The target is a GDSL esterase/lipase from Mesangiospermae, possibly a single domain of the protein.

Target sequence: MRPKIYLFGDSITEFSFDEGGWGASLANHFNRTVDVVLRGYGGYNTRWALQVLEKVFPRVEGGGEPLAVTVFFGANDACLPDRYAAFQHVPLHEYKHNLHSIVSFLKVSLVT

Starting minibinder sequence: MKKVEFELYFPDGESVEISVPLSEEELEGGTKENPMVFIFITRDKIQIININPDGEEIEEIDVN

Here is the predicted structure of the unmutated complex.
Amino acid sequence: MRPKIYLFGDSITEFSFDEGGWGASLANHFNRTVDVVLRGYGGYNTRWALQVLEKVFPRVEGGGEPLAVTVFFGANDACLPDRYAAFQHVPLHEYKHNLHSIVSFLKVSLVT
Amino acid sequence: MKKVEFELYFPDGESVEISVPLSEEELEGGTKENPMVFIFITRDKIQIININPDGEEIEEIDVN
């Protein structure tokens, strides 16, 4: 079974396997040695990412821990709070807190 | 469209350069005080790439 790299993020991550994309480049670099697993969720902010975190990265004994994980959110968190997309906005202190929570969770998953 | 380029460092000393395309609107989502954050987590190290319109800043944190 090959080790895995997970790409966790929003639409920038979801479409990273498009032609010339950074997810595709990673997968090509690690051809035959590492699987690159796409976990991009278009439109997500860090608040929603936390809600799905345990589903995306289940804590199962005997499951292979990831070799590495990328986490990239922020474009939707920064949406202006007074506009139609205001439901995506996450205040800056909460954005940083949520990232810390995601990282803390994932660190446990990589250290077995 | 701007490309933000940086290297990801793996525990065995291997590195891979990636190029993340960001639209002007996406890039403007970060500021120097409050950048957008790309995080790369391995068992040894966490790389934090802080992205704003003026460029990126890289931090590393040892896991152990």

All structures and effects on binding described here are computed predictions, and none has been tested by experiment.

## Step 1: I39S

What happens when I39S puts a small polar side chain in the binder's third strand?

Result: The mutation is predicted to be tolerated, without gain, so the starting design stays. Serine keeps the backbone hydrogen bond to target V71 but loses isoleucine's contacts with target L99 and V103. Binder I46 picks up target V103 and binder V63 reaches target K107, which may compensate.

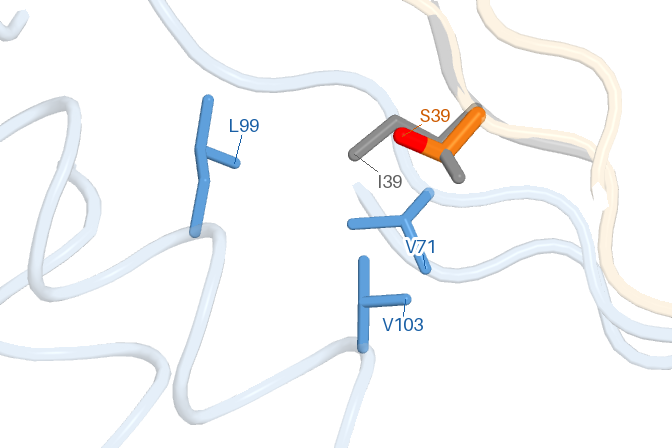
I39S is shown with the old side chain in gray, the new one in orange, and target V71, L99 and V103 in blue. Here and below, any dashes link polar atoms that lie close in one sampled model; a bond that most other predictions lack is treated as absent in the text.

## Step 2: V16L

How does the longer side chain of V16L fare in the binder's second strand?

Result: Predicted affinity is about the same, and valine stays. Valine rests against target L26, H29 and F30, whereas leucine loses F30. Its extra carbon finds no new partner on this helix.

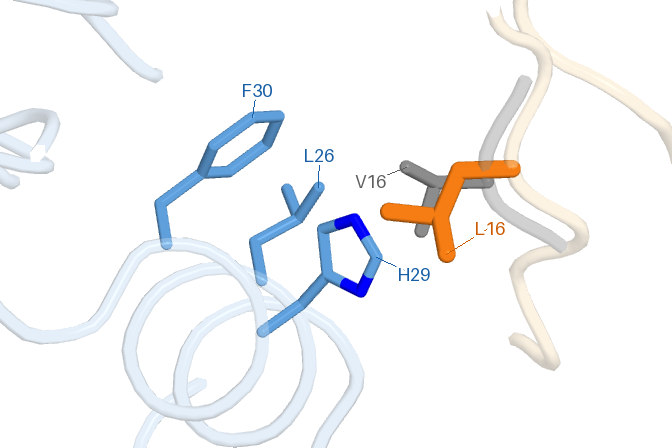
V16L is shown beside target L26, H29 and F30.

## Step 3: S19I

What follows when S19I makes a second-strand position hydrophobic?

Result: Predicted affinity hardly moves, so S19I is not kept. Serine and isoleucine both merely graze target W22, suggesting that the added hydrophobic surface has little to cover.

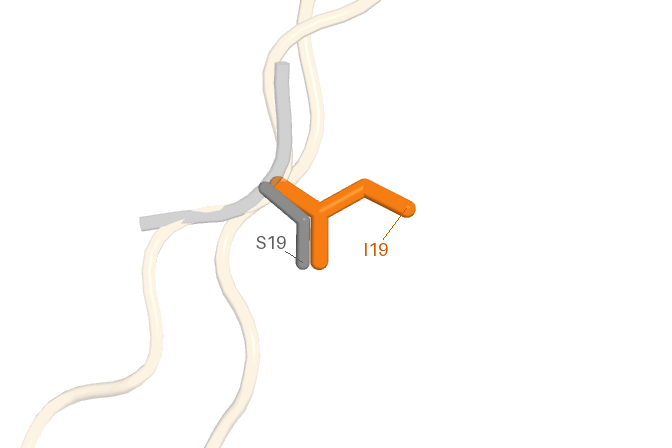
S19I is shown with no target residue near enough to draw.

## Step 4: V20I and N34Q

What is the effect of pairing V20I in the second strand with N34Q in a binder loop?

Result: The pair is predicted to be tolerated, with no advantage, and is set aside. I20 keeps target W22 and adds F72. Where N34 touches only target L92, Q34 also reaches A78 and Y95 and hydrogen-bonds to the V90 backbone. Losses elsewhere may offset this: binder I18, L22 and E26 part from target L26, F72 and I12, respectively.

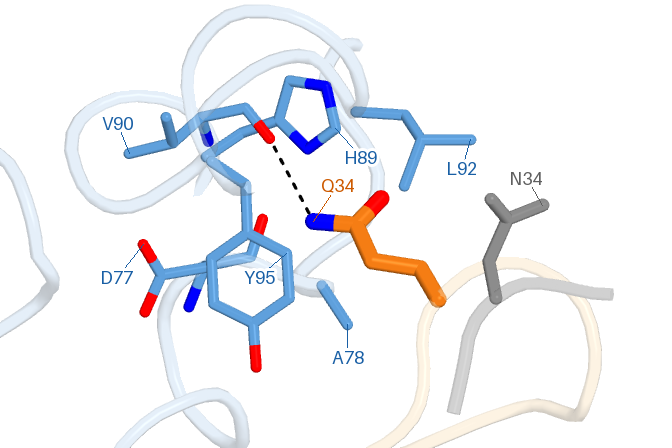
N34Q is shown among target D77, A78, H89, V90, L92 and Y95.

## Step 5: N34Y and M36I

How does the design respond to N34Y in that loop together with M36I in the third strand?

Result: Predicted affinity rises, and this becomes the best design so far. Y34 keeps target L92, adds contacts with D77, A78 and Y95, and hydrogen-bonds to the backbones of target D77 and V90. I36 retains methionine's contacts with target G74 and A75 and adds F72.

Tyrosine's broad ring and polar hydroxyl plausibly suit a site that mixes hydrophobic side chains with exposed backbone, although this step alone cannot separate the mutations. The backbones of binder P35 and V37 also gain hydrogen bonds to target Y95 and F73, but these appear without benefit in steps 2 to 4.

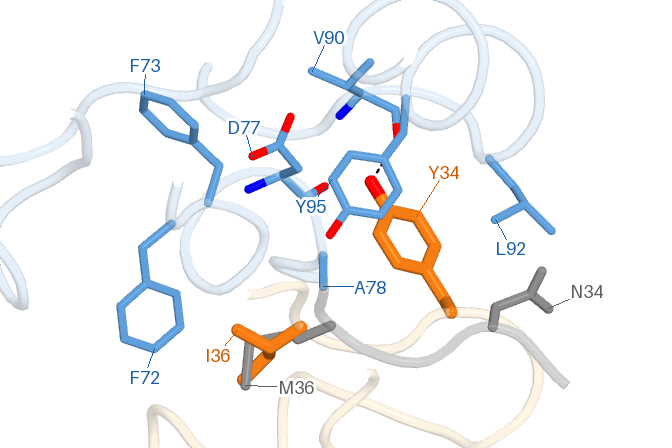
N34Y and M36I are shown with target F72, F73, D77, A78, V90, L92 and Y95.

## Step 6: G30N

What comes of replacing a glycine in a binder loop through G30N?

Result: G30N is predicted to be advantageous, and it joins N34Y and M36I in the best design so far. Neither residue makes lasting contact with the target, and binder I36 loses target G74, so the contacts do not explain the gain. Reduced loop flexibility is one possibility.

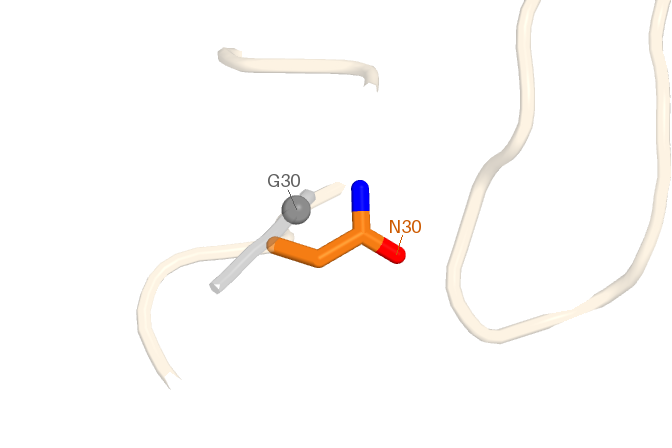
G30N is shown without target residues, as none lies close enough.

## Step 7: F38Q and I39Y

What do the neighboring third-strand mutations F38Q and I39Y do together?

Result: Predicted affinity falls, and both are dropped. F38 lies against target W22, T70 and F72, while glutamine retains only F72. Y39 preserves the backbone bond to target V71 and the contact with V103, and adds packing against V71 and L99. Removing an aromatic ring from a largely hydrophobic patch is a plausible cause, but the bulkier Y39 could also contribute.

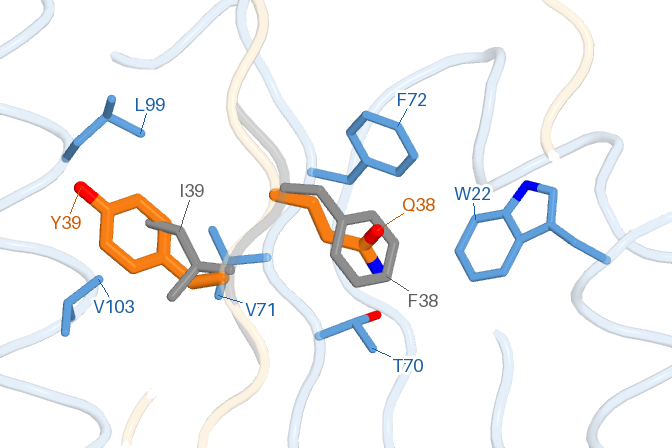
F38Q and I39Y are shown with target W22, T70, V71, F72, L99 and V103.

## Step 8: T42M

How does T42M, farther along the third strand, affect the design?

Result: It is predicted to be severely damaging, so threonine stays. Both side chains only brush target L67, A68 and L110. Binder F10 loses target L67, while binder E26 and I36 gain target A75 and G74. These shifts hardly explain so large a drop; perhaps the beta-branched threonine helps hold the strand in shape.

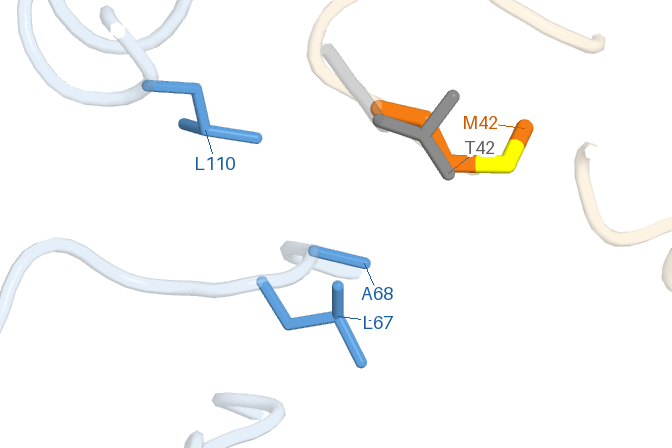
T42M is shown near target L67, A68 and L110.

## Step 9: F10W

What happens when F10W enlarges an aromatic side chain in the binder's first strand?

Result: Predicted affinity falls, and phenylalanine is retained. Tryptophan keeps the contacts with target I5, F30 and L67 and even adds A68. Lost contacts therefore cannot explain the result, though the larger ring may fit this patch less comfortably.

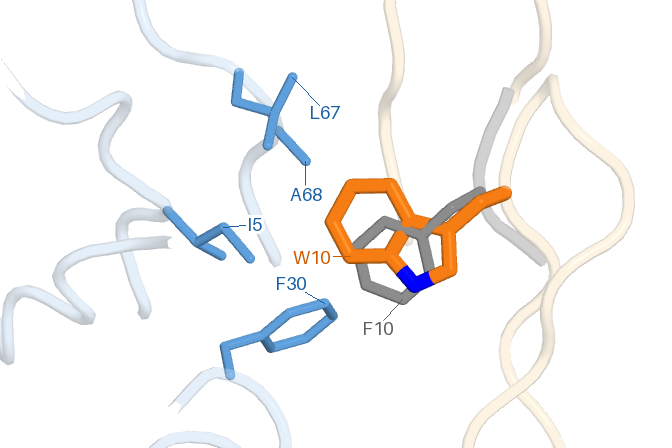
F10W is shown with target I5, F30, L67 and A68.

## Step 10: I36M

What changes when I36M restores the binder's original methionine?

Result: The reversal is predicted to be tolerated, and the best design so far keeps I36. Either side chain contacts target F72 and A75. This suggests that N34Y supplies most of the gain in step 5.

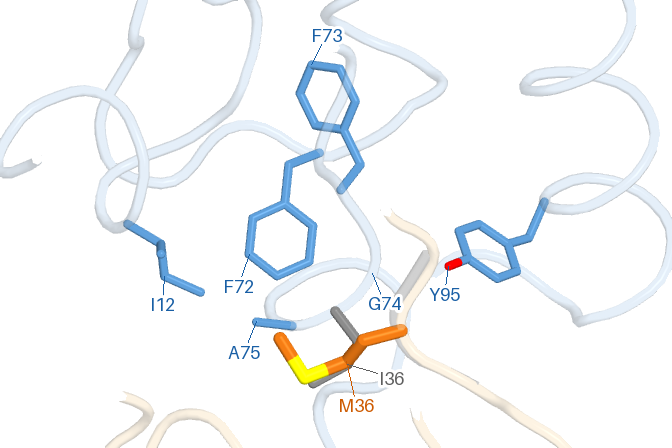
I36M is shown with target I12, F72, F73, G74, A75 and Y95.

## Step 11: K45S and E56W

How does the binder fare when K45S and E56W replace charged residues in its fourth and fifth strands?

Result: Together they are predicted to be damaging, and neither is kept. Neither position engages the target consistently before or after, so the contacts offer no explanation. An effect on the binder's own fold is possible, and either mutation could be responsible.

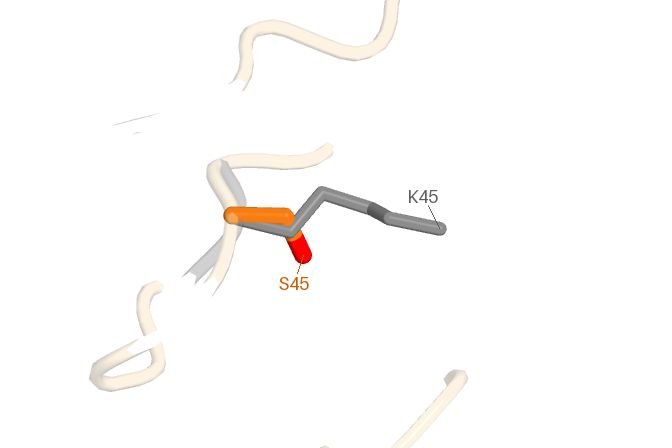
K45S is shown with no target residue within drawing range.

## Step 12: V20I and I36M

What is the outcome of combining V20I with I36M?

Result: Predicted affinity stays about level, leaving the best design so far unchanged. Binder position 20 still meets target W22 and F72, and position 36 still meets target F72 and A75. The backbone of binder V37 loses its hydrogen bond to target Y95 at no evident net cost.

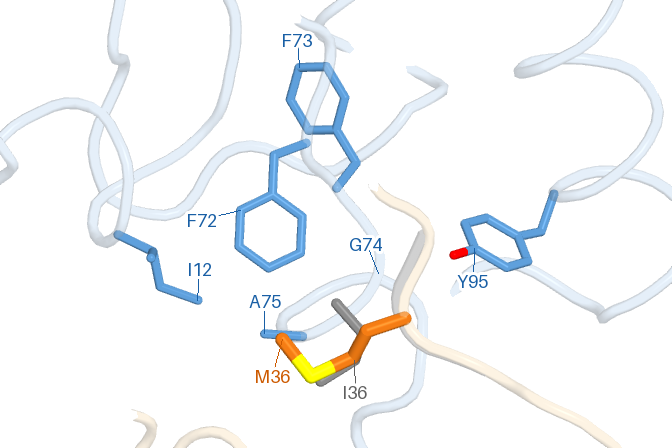
I36M is shown amid target I12, F72, F73, G74, A75 and Y95.

## Step 13: V20I

What does V20I do on its own?

Result: Alone, it is predicted to be tolerated, but it is not carried forward. Isoleucine touches target W22 and F72 just as valine does. This aromatic surface appears to accept either branched hydrophobic side chain.

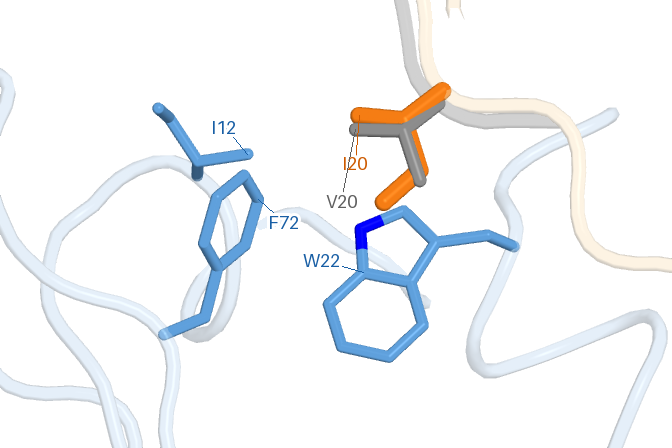
V20I is shown beside target I12, W22 and F72.

## Step 14: I41L

How does shifting a side-chain branch through I41L play out in the third strand?

Result: There is little change in predicted affinity, and isoleucine stays. Leucine preserves the backbone hydrogen bond to target V69 and the contacts with target V103, L106 and L110. Hydrophobic character may matter more than exact branching against this helix.

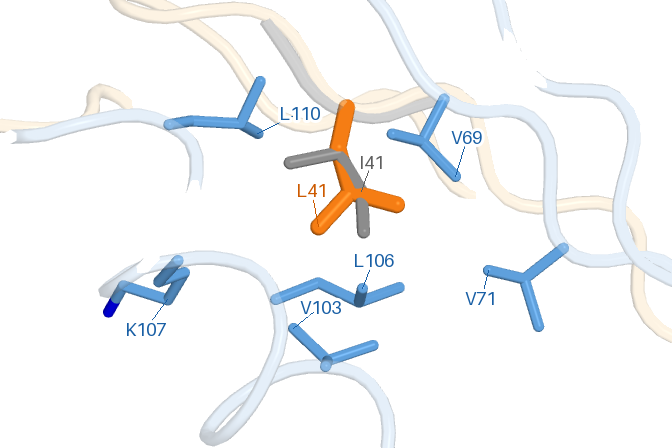
I41L is shown with target V69, V71, V103, L106, K107 and L110.

## Step 15: E14D

What follows when E14D shortens an acidic side chain in the second strand?

Result: Aspartate is predicted to be tolerated, without improvement, so glutamate remains. Both hydrogen-bond to target H29, which a carboxylate can apparently reach at either length.

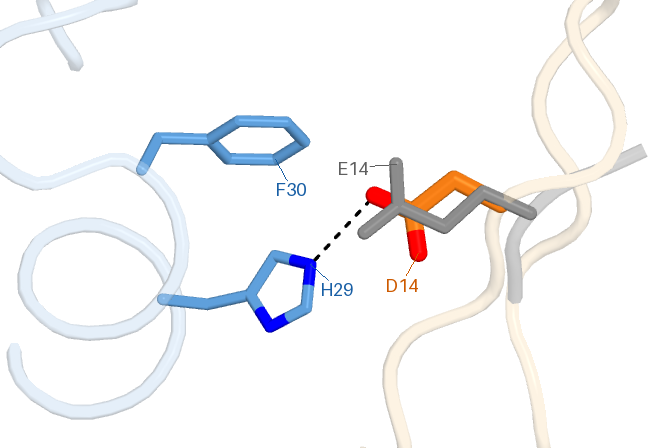
E14D is shown next to target H29 and F30.

## Step 16: F40Y

What is the effect of adding a hydroxyl to a third-strand ring through F40Y?

Result: Predicted affinity falls, and the mutation is discarded. Phenylalanine sits against target A68 and T70, but tyrosine keeps only A68. Binder F10 and I41 also lose target L67 and L110, and binder V37 loses its hydrogen bond to target Y95. Accommodating the hydroxyl may disturb how the strand sits.

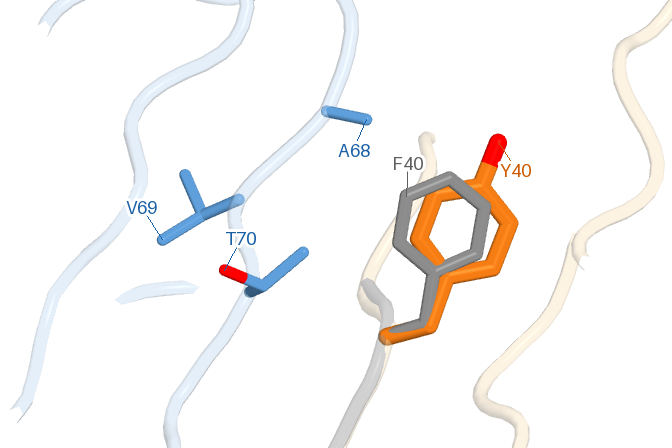
F40Y is shown with target A68, V69 and T70.

## Step 17: L8Y

How does the design respond when L8Y places an aromatic ring in the first strand?

Result: Predicted affinity falls sharply, so leucine stays. In the best design so far, L8 has no persistent target contact, and tyrosine only skims target L26. The contacts do not account for the drop, though a larger, more polar residue might disrupt the binder's own packing.

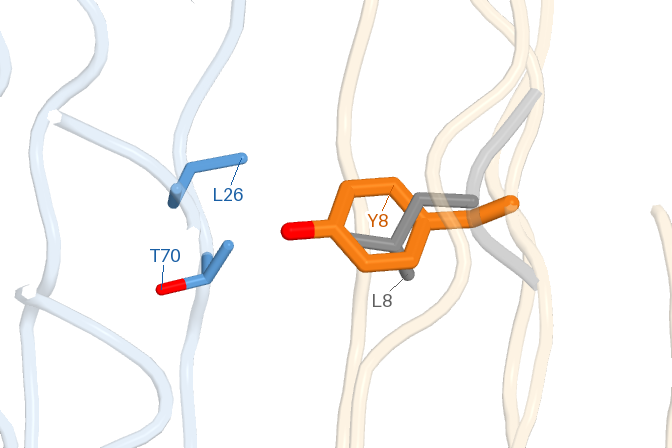
L8Y is shown near target L26 and T70.

## Step 18: I36M and N52S

What happens when I36M is paired with N52S in the fourth strand?

Result: The combination is predicted to be tolerated, with no gain, and is not adopted. M36 keeps isoleucine's contacts with target F72 and A75 and adds target I12. Binder position 52 has no regular target partner as either asparagine or serine.

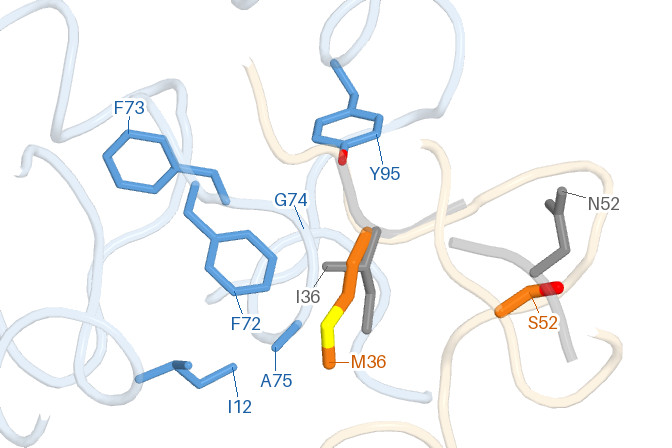
I36M and N52S are shown with target I12, F72, F73, G74, A75 and Y95.

## What the predictions favor

The best design overall comes from step 6 and carries G30N, N34Y and M36I. Its predicted binding is far better than that of the starting design, and its interface is modeled with confidence.

Final sequence: MKKVEFELYFPDGESVEISVPLSEEELEGNTKEYPIVFIFITRDKIQIININPDGEEIEEIDVN

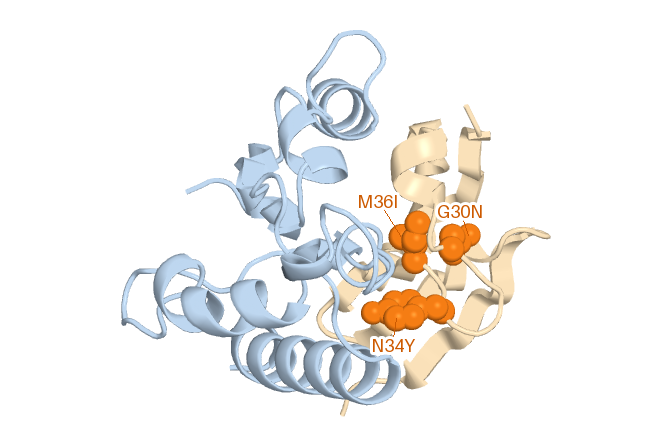
The whole final complex is shown with the target in pale blue, the binder in pale orange, and side chains that differ from the start as orange spheres.

The predictions favor a binder strand that pairs with the target's strand, with backbone hydrogen bonds from binder V37, I39 and I41 to target F73, V71 and V69. On one face, these binder residues meet the target helix running from Y95 to L110. Position 41 accepts isoleucine or leucine, and position 39 tolerates even serine. On the other face, phenylalanine is favored at binder position 40, against target A68 and T70, and probably at 38, against target W22, T70 and F72.

In the preceding binder loop, the predictions favor tyrosine at 34, where it can both cover target L92 and Y95 and hydrogen-bond to the target backbone. They also prefer asparagine to glycine at 30, for reasons the contacts leave open. Binder F10 suits the patch of target I5, F30 and L67. Other binder contact positions allow some choice: valine or leucine at 16, valine or isoleucine at 20, isoleucine or methionine at 36, and either acidic residue at 14.

The predictions argue most strongly against L8Y and T42M, even though both positions have little contact with the target. They also disfavor the enlarged side chains of F10W and F40Y, the pairing of F38Q with I39Y, and that of K45S with E56W.